The target is a bacterial DUF5678 domain-containing protein. The antibody Fv is modelled against a site comprising a helix with an acidic start, an aromatic patch, and a C-terminal loop and strand that mix isoleucines with charged residues.

Target sequence: MSDKLSMSQIEKNFHDEWVLIEDPETTDTLQIKSGKVLWHSKDEDEVLRKFGELSPKHSAIIYIGRIIDDKVIII

Starting Fv: VH: QVQLQESGPGLVKPSETLSLTCTVSGFLITLSYWHWVRQAPGKGLEWLGVINNEGTTYYNTPFTSRLTISVDTSKNQFSLKLSSVTAADTAVYYCARESTHSFAHWGQGTLVTVSS VL: EIVLTQSPDFQSVTPKEKVTITCRASQSVYYFLHWYQQKPDQSPKLLIKHASTLASGIPSRFSGSGSGTDFTLTINSLEAEDAATYYCQQSYSYPYTFGQGTKLEIK

In silico complex, binder last:
């Protein structure tokens, strides 16, 4: 059973936070459409520590908020 | 703990290329955005550019024709090349790690002097 | 390009006084405004991130406020080691920019 959220749901739930997403679904331009949220925080380094602890095979770390130059790390 | 260390020649002749390397320890270079910032003697901080985890760069407008930032993931390093230097490029050069949109980790800085 | 203008450029202050430094952005940067301290011959050190969040290890006498275009760094009860140059910096959009700096001296 999948706990996947759409990007719209992620944006609604985690505004102004960094989000660790497992198994992200992406567009042809690598924009994230959906995925399972493993962790979220206002502190990017907390999310990176959780990434190290959980060791997901396919993941993305993305900032959700009003920033012109988006921050995305696809791993 | 995350540490950044700039290295490279401290003296560069006019018209040549300034080349610096930032060695990162305690953190994988593929997990952050990495920046170069400089400071001319007695002056303020000037942002030069950024490289992301995929090797994509953005350069400050005055430097778009002269600046190259690159990453070497096998050495956990990123580098700066600034071509056609003049005395105006004399500065302390810093590398920095972006975390939560701010620069929490900085190298110690290295002075590069452009002189004949 | 987003221009950050600090005020004042220079201030000489007696210990234990309250110090206020302002930063004005030429357009809204929302909360993407950060403050750094730089002592002579040292790297900049992050004090405040996202306008008001105290960075790790920074004494509580430092605080930040503001949003949008007008931001303030406050030092309550200034100490001798606070003699430094202070910079604001925005990360709302590339190119990232710094204010021109505010130099504090302690009498």
């Amino acid at each position: 059973m999948s706990d996947k959220l759409s990007m719209s749901q992620i944006e609604k739930n985690f505004h102004d936070e960094w989000v660790l997403i497992e198994d992200p679904e992406t567009t042809d331009t690598l924009q994230i459409k959906s995925g399972k949220v493993l962790w979220h925080s206002k502190d990017e380094d907390e999310v990176l520590r959780k990434f190290g602890e959980l060791s997901p095979k396919h993941s993305a770390i993305i900032y959700i908020g009003r920033i012109i130059d988006d921050k995305v790390i696809i791993i | 703990q995350v540490q950044l260390q700039e290295s490279g020649p401290g003296l560069v002749k006019p018209s040549e290329t300034l080349s610096l390397t930032c060695t990162v320890s305690g953190f994988l270079i593929t997990l952050s955005y990495w920046h170069w910032v400089r400071q001319a003697p007695g002056k303020g901080l000037e942002w030069l550019g950024v490289i992301n985890n995929e090797g994509t760069t953005y350069y400050n407008t005055p430097f778009t024709s002269r600046l190259t930032i690159s990453v070497d993931t096998s050495k956990n390093q990123f580098s700066l090349k600034l071509s056609s230097v003049t005395a105006a490029d004399t500065a302390v050069y810093y590398c920095a790690r972006e975390s939560t949109h701010s620069f929490a980790h900085w190298g110690q800085g290295t002075l590069v002097t452009v002189s004949s | 390009e987003i221009v950050l203008t600090q005020s004042p450029d220079f201030q000489s202050v007696t210990p234990k006084e309250k110090v206020t430094i302002t930063c004005r952005a030429s357009q809204s940067v929302y909360y993407f405004l950060h403050w750094y301290q730089q002592k002579p011959d040292q790297s900049p050190k992050l004090l405040i991130k996202h306008a008001s969040t105290l960075a790790s290890g920074i004494p509580s006498r430092f605080s930040g406020s503001g949003s949008g275009t007008d931001f303030t760094l406050t030092i309550n009860s200034l100490e001798a080691e606070d003699a430094a140059t202070y910079y604001c910096q925005q990360s709302y959009s590339y190119p990232y920019t710094f204010g021109q700096g505010t130099k504090l001296e302690i009498k």

Numbering is sequential along each chain rather than by an antibody scheme. All structures and binding changes described here are computational predictions, not experimental observations.

The first mutant has tyrosine in place of heavy-chain Ser99 and alanine in place of heavy-chain His101, and is predicted to be severely damaging. Ser99 originally hydrogen-bonds to target Asp45, while His101 rests against target Trp18, Tyr63 and Ile67. Alanine probably underfills that patch, but the mutant cannot be placed reliably.

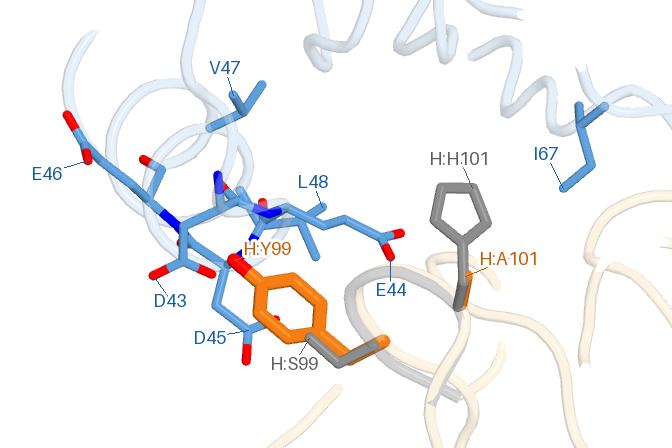
Heavy-chain Tyr99 and Ala101 overlaid on the earlier pose near target Asp45 and Ile67, with old side chains gray, new ones orange and target residues blue. These views use one predicted model apiece and draw its polar contacts as dashes; the text counts only contacts that most of the models share.

Tyrosine in place of heavy-chain Asn53, with valine in place of heavy-chain His101, is predicted to be highly damaging. Asn53 normally touches target Ile73. No dependable pose emerges, though valine may be too short to cover the target's aromatic patch.

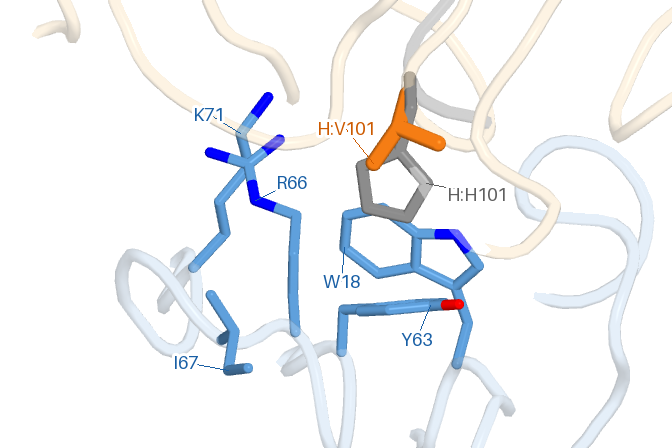
Valine in place of heavy-chain His101, near target Trp18 and Tyr63.

Isoleucine in place of heavy-chain Leu31, tyrosine in place of heavy-chain Glu54 and lysine in place of light-chain Tyr94 are together predicted to be very damaging. Leu31 ordinarily meets target Phe51 and Ile75, and Tyr94 hydrogen-bonds to target Lys71, which lysine might repel. The new arrangement is uncertain.

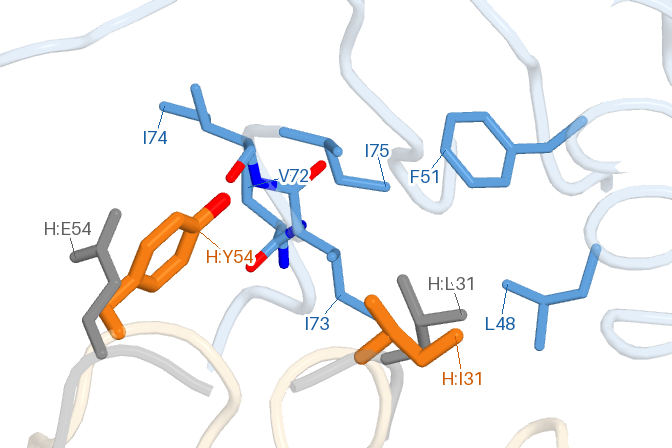
Heavy-chain Ile31 and Tyr54 overlaid on the earlier pose, near target Phe51 and Ile74.

Serine in place of heavy-chain Arg97, with arginine in place of light-chain Lys49, is predicted to be severely damaging. No trustworthy complex results, but serine cannot reproduce the salt bridge from Arg97 to target Asp45. That seems the likelier cause, since framework Lys49 only grazes target Asp43.

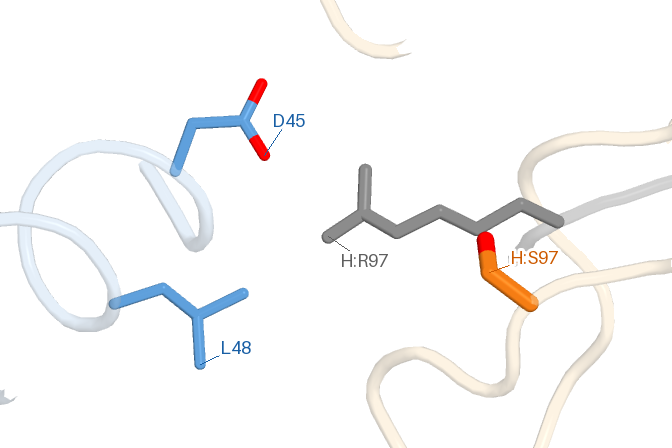
Serine in place of heavy-chain Arg97, near target Asp45 and Leu48.

Leucine in place of heavy-chain Asn53, with asparagine in place of heavy-chain Thr100, is predicted to be tolerated. Leu53 still touches target Ile73, and Asn100 adds hydrogen bonds to target Trp18 and Asp43. Losses elsewhere, including the backbone bond between light-chain Tyr92 and target Ile68, may offset these gains. The starting design stays.

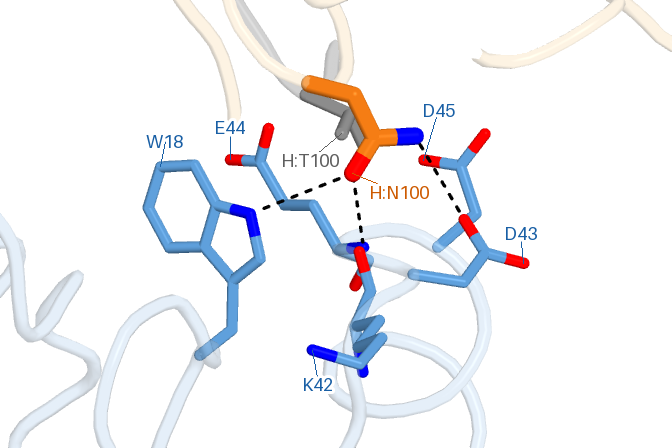
Asparagine in place of heavy-chain Thr100, near target Trp18 and Asp43.

Asparagine in place of heavy-chain Thr100, now with glycine in place of light-chain Tyr30, is predicted to be advantageous. Asn100 again bonds to target Trp18 and Asp43 while preserving the bonds to target Glu44. Its amide, both donor and acceptor, plausibly outweighs the loss of tyrosine packing against target Arg66. This becomes the best design so far.

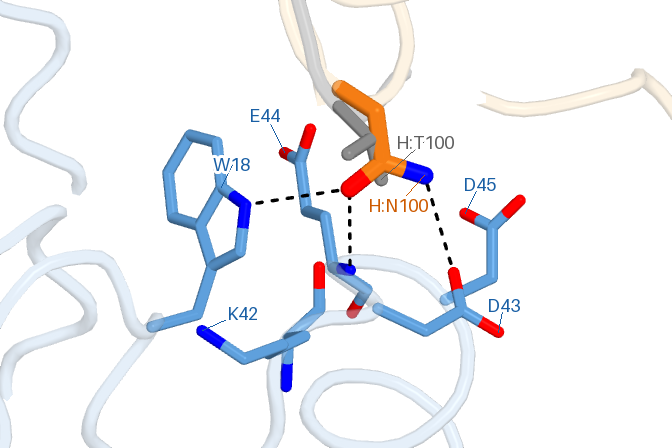
Asparagine in place of heavy-chain Thr100, beside target Trp18, Asp43 and Glu44.

On that background, threonine in place of heavy-chain Ser32, arginine in place of light-chain Phe32 and aspartate in place of light-chain Ser93 are predicted to be strongly damaging. The light-chain pair largely loses its packing against target Tyr63, Arg66, Ile67 and Ile68, suggesting that charged replacements suit this surface poorly.

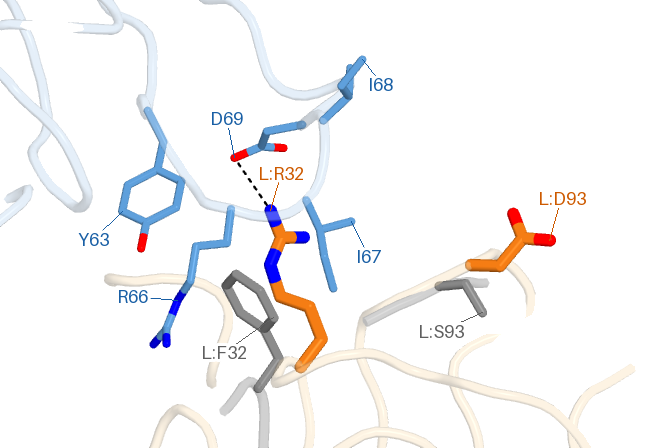
Light-chain mutations to Arg32 and Asp93, near target Tyr63, Arg66 and Ile68.

The next mutant has aspartate in place of heavy-chain Asn100, phenylalanine in place of heavy-chain His101 and aspartate in place of light-chain Tyr31. It is predicted to be tolerated, and is not retained. Phe101 extends the packing to target Arg66 and Lys71. This may balance the charge of Asp100 beside target Asp43 and Glu44, and the loss of tyrosine's hydrogen bonds to target Asp16 and Tyr63.

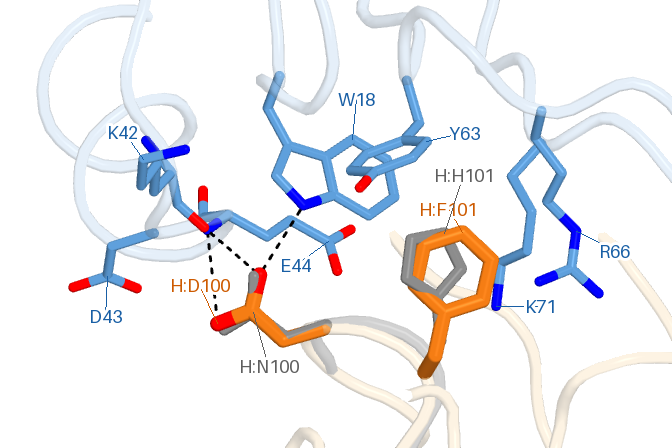
Heavy-chain mutations to Asp100 and Phe101, near target Trp18, Asp43 and Tyr63.

Tryptophan in place of both light-chain Tyr31 and Tyr92 is predicted to be tolerated, leaving the best design so far unchanged. Trp31 touches target Asp16 without tyrosine's hydrogen bonds, while Trp92 keeps target Ile68 and trades Ile67 for Arg66. Larger rings apparently offer no net benefit.

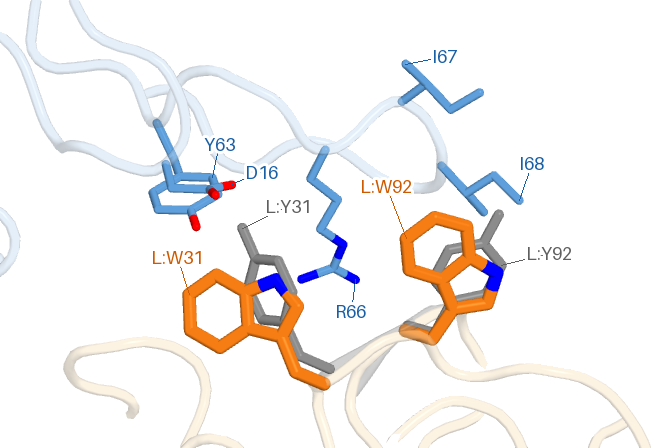
Light-chain mutations to Trp31 and Trp92, near target Asp16 and Ile68.

Asparagine in place of heavy-chain Glu98, with tyrosine in place of light-chain Gly30, is predicted to be advantageous. Asn98 keeps the backbone bond to target Lys71 and adds packing and a side-chain hydrogen bond. The restored Tyr30 lies against target Arg66 and bonds to it. Either could account for the gain, and both are carried forward.

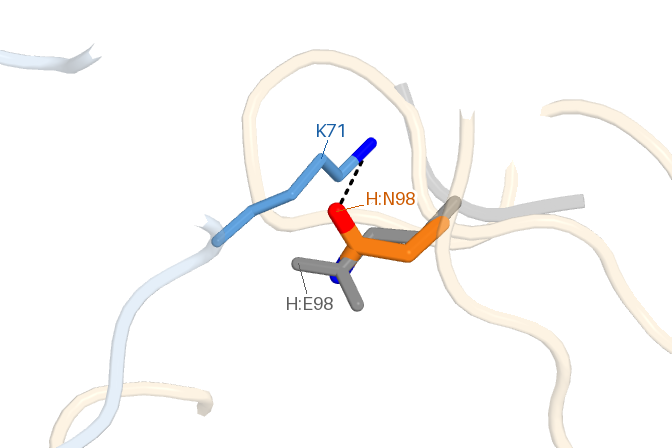
Asparagine in place of heavy-chain Glu98, beside target Lys71.

Serine in place of heavy-chain Asn100, with aspartate in place of light-chain Tyr31, is predicted to be damaging. Serine keeps the bonds to target Glu44 but loses those to Trp18 and Asp43, and Asp31 gives up target Asp16 and Tyr63. Serine is probably too short to stand in for the amide.

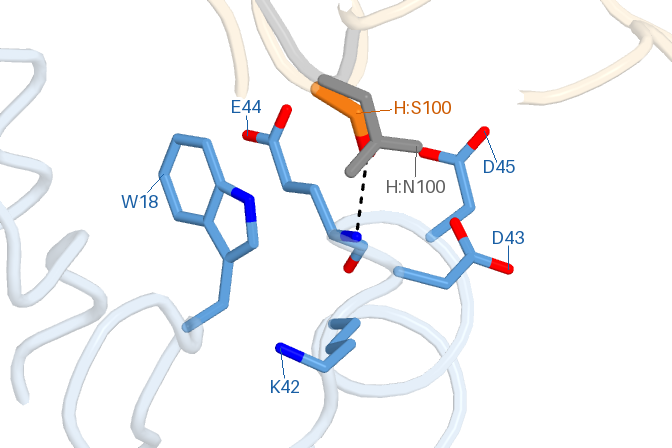
Serine in place of heavy-chain Asn100, near target Trp18, Asp43 and Glu44.

Three heavy-chain mutations, arginine in place of Glu54, glutamate in place of Asn98 and leucine in place of His101, are jointly predicted to be advantageous. Arg54 reaches target Leu30, and Glu98 forms a salt bridge with target Lys71. Leu101 loses histidine's hydrogen bond to target Asp70 but nestles among target Trp18, Tyr63, Ile67 and Lys71, which suggests that nonpolar filling suffices here. All three enter the best design so far.

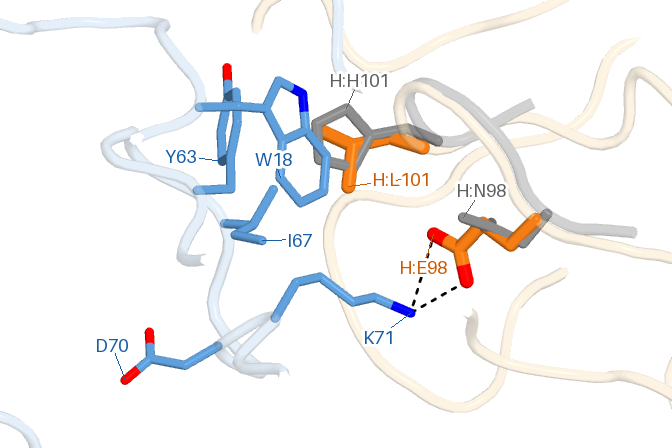
Heavy-chain mutations to Leu101 and Glu98, near target Trp18, Tyr63 and Lys71.

Serine in place of heavy-chain Leu101, with histidine in place of light-chain Phe32, is predicted to be severely damaging. Ser101 retains only a glancing contact with target Trp18, whereas His32 still meets target Tyr63 and Ile67. Uncovering the hydrophobic patch is the likelier cause, consistent with the earlier alanine and valine mutants.

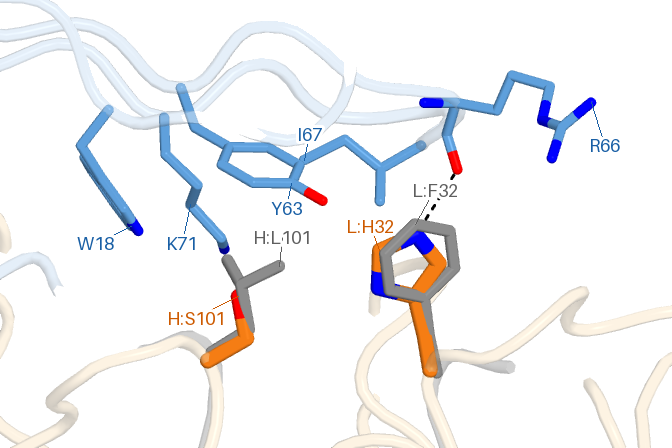
Mutations to light-chain His32 and heavy-chain Ser101, near target Trp18, Tyr63 and Ile67.

Leucine in place of light-chain Tyr30, with aspartate in place of light-chain Tyr92, is predicted to be highly damaging. Leu30 loses target Arg66, and Asp92 forfeits close packing along target Arg66 to Ile68 and the backbone bond to Ile68. Since an advantageous mutant also lacked Tyr30, position 92 probably matters more.

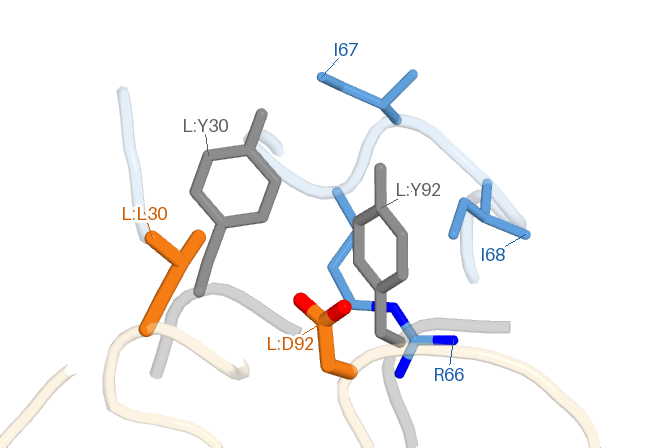
Light-chain mutations to Asp92 and Leu30, near target Arg66, Ile67 and Ile68.

Isoleucine in place of heavy-chain Phe27, valine in place of heavy-chain Tyr33 and glutamate in place of light-chain Tyr30 are predicted to be very damaging. Ile27 scarcely reaches target Leu48, Val33 keeps target Lys71 but loses Val72 and Ile73, and Glu30 leaves target Arg66. Lost aromatic packing is a plausible cause, though no single ring can be blamed.

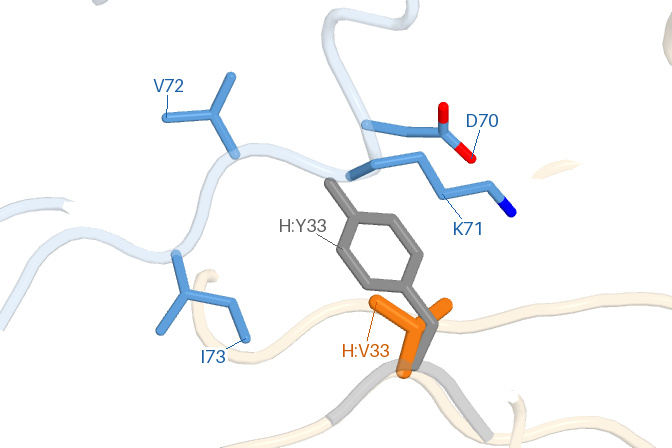
Valine in place of heavy-chain Tyr33, near target Lys71, Val72 and Ile73.

Tyrosine in place of heavy-chain Asn53, with glycine in place of light-chain Tyr92, is predicted to be strongly damaging. Tyr53 preserves the hydrogen bond to the backbone of target Ile74, whereas Gly92 merely brushes target Ile67 and loses Arg66 and Ile68. This again points to Tyr92, although heavy-chain Leu31 and Arg54 also lose contacts.

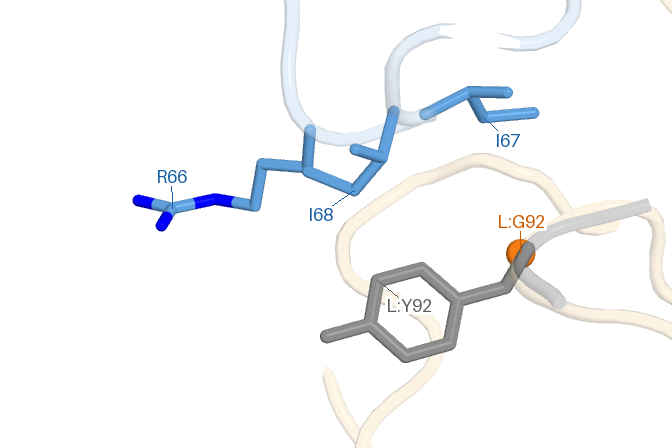
Glycine in place of light-chain Tyr92, near target Arg66, Ile67 and Ile68.

Glycine in place of heavy-chain Arg54, with aspartate in place of light-chain Tyr31, is predicted to be tolerated, and is not kept. Packing against target Leu30 and a hydrogen bond to target Asp16 disappear, so both seem dispensable. By inference, the earlier penalty for pairing light-chain Asp31 with heavy-chain Ser100 owes more to the serine.

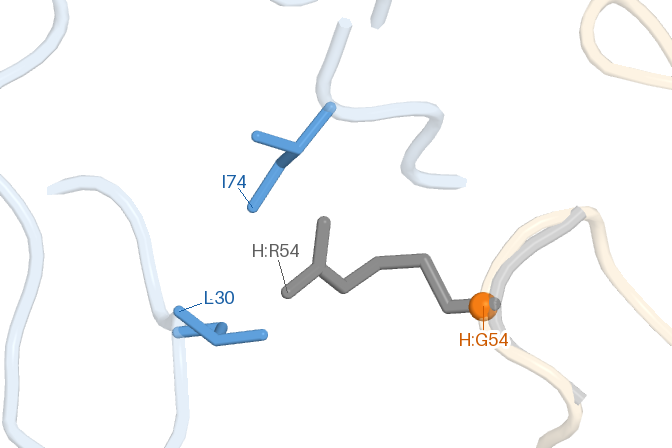
Glycine in place of heavy-chain Arg54, near target Leu30 and Ile74.

A heavy-chain mutant with arginine in place of Tyr33, isoleucine in place of Asn53 and lysine in place of Arg54 is predicted to be severely damaging. Arg33 gains a salt bridge to target Glu44, but the hydrogen bonds to the backbone of target Val72 and Ile74 vanish, as does the bridge between heavy-chain Glu98 and target Lys71. The new charge pair apparently cannot compensate for a looser hold on the strand.

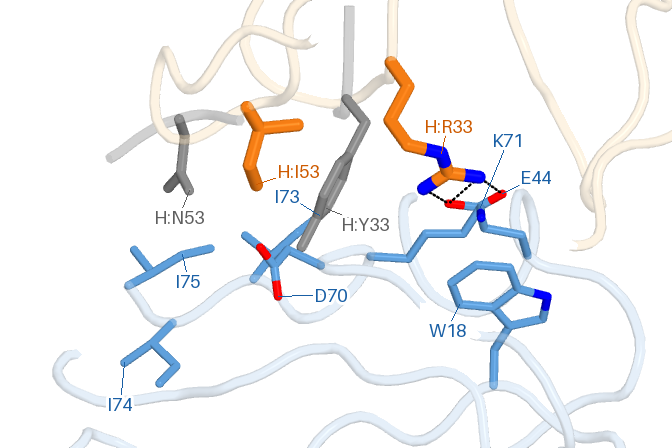
Heavy-chain mutations to Arg33 and Ile53, near target Glu44, Lys71 and Ile73.

The best design overall has three heavy-chain mutations: arginine in place of Glu54, asparagine in place of Thr100 and leucine in place of His101. Heavy-chain Glu98 and light-chain Tyr30 are back to their starting identities. Relative to the starting Fv, the combination is predicted to be strongly advantageous, and its interface is modelled with confidence.

Final Fv: VH: QVQLQESGPGLVKPSETLSLTCTVSGFLITLSYWHWVRQAPGKGLEWLGVINNRGTTYYNTPFTSRLTISVDTSKNQFSLKLSSVTAADTAVYYCARESNLSFAHWGQGTLVTVSS VL: EIVLTQSPDFQSVTPKEKVTITCRASQSVYYFLHWYQQKPDQSPKLLIKHASTLASGIPSRFSGSGSGTDFTLTINSLEAEDAATYYCQQSYSYPYTFGQGTKLEIK

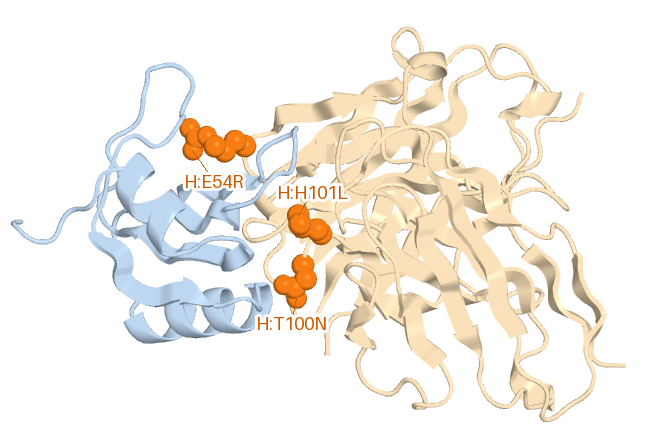
The final complex, with the target pale blue, the binder pale orange and side chains that differ from the start as orange spheres.

The predictions favor a sizeable hydrophobic side chain, such as leucine, at heavy-chain position 101 against target Trp18, Tyr63 and Ile67, with asparagine at position 100 bonding to target Trp18 and Asp43. They also favor keeping heavy-chain Arg97 opposite target Asp45, and a polar partner for target Lys71 at heavy-chain position 98. Aromatic rings appear to carry much of the remaining interface, with light-chain Phe32 and Tyr92 along the target's Arg66 to Ile68 loop and heavy-chain Tyr33 on the following strand. Heavy-chain position 54 and light-chain positions 30 and 31 look more permissive.

The changes to avoid are small residues at heavy-chain position 101, loss of heavy-chain Arg97, and small or charged replacements for those three rings. Because every mutant combines mutations, these preferences for individual positions remain inferences.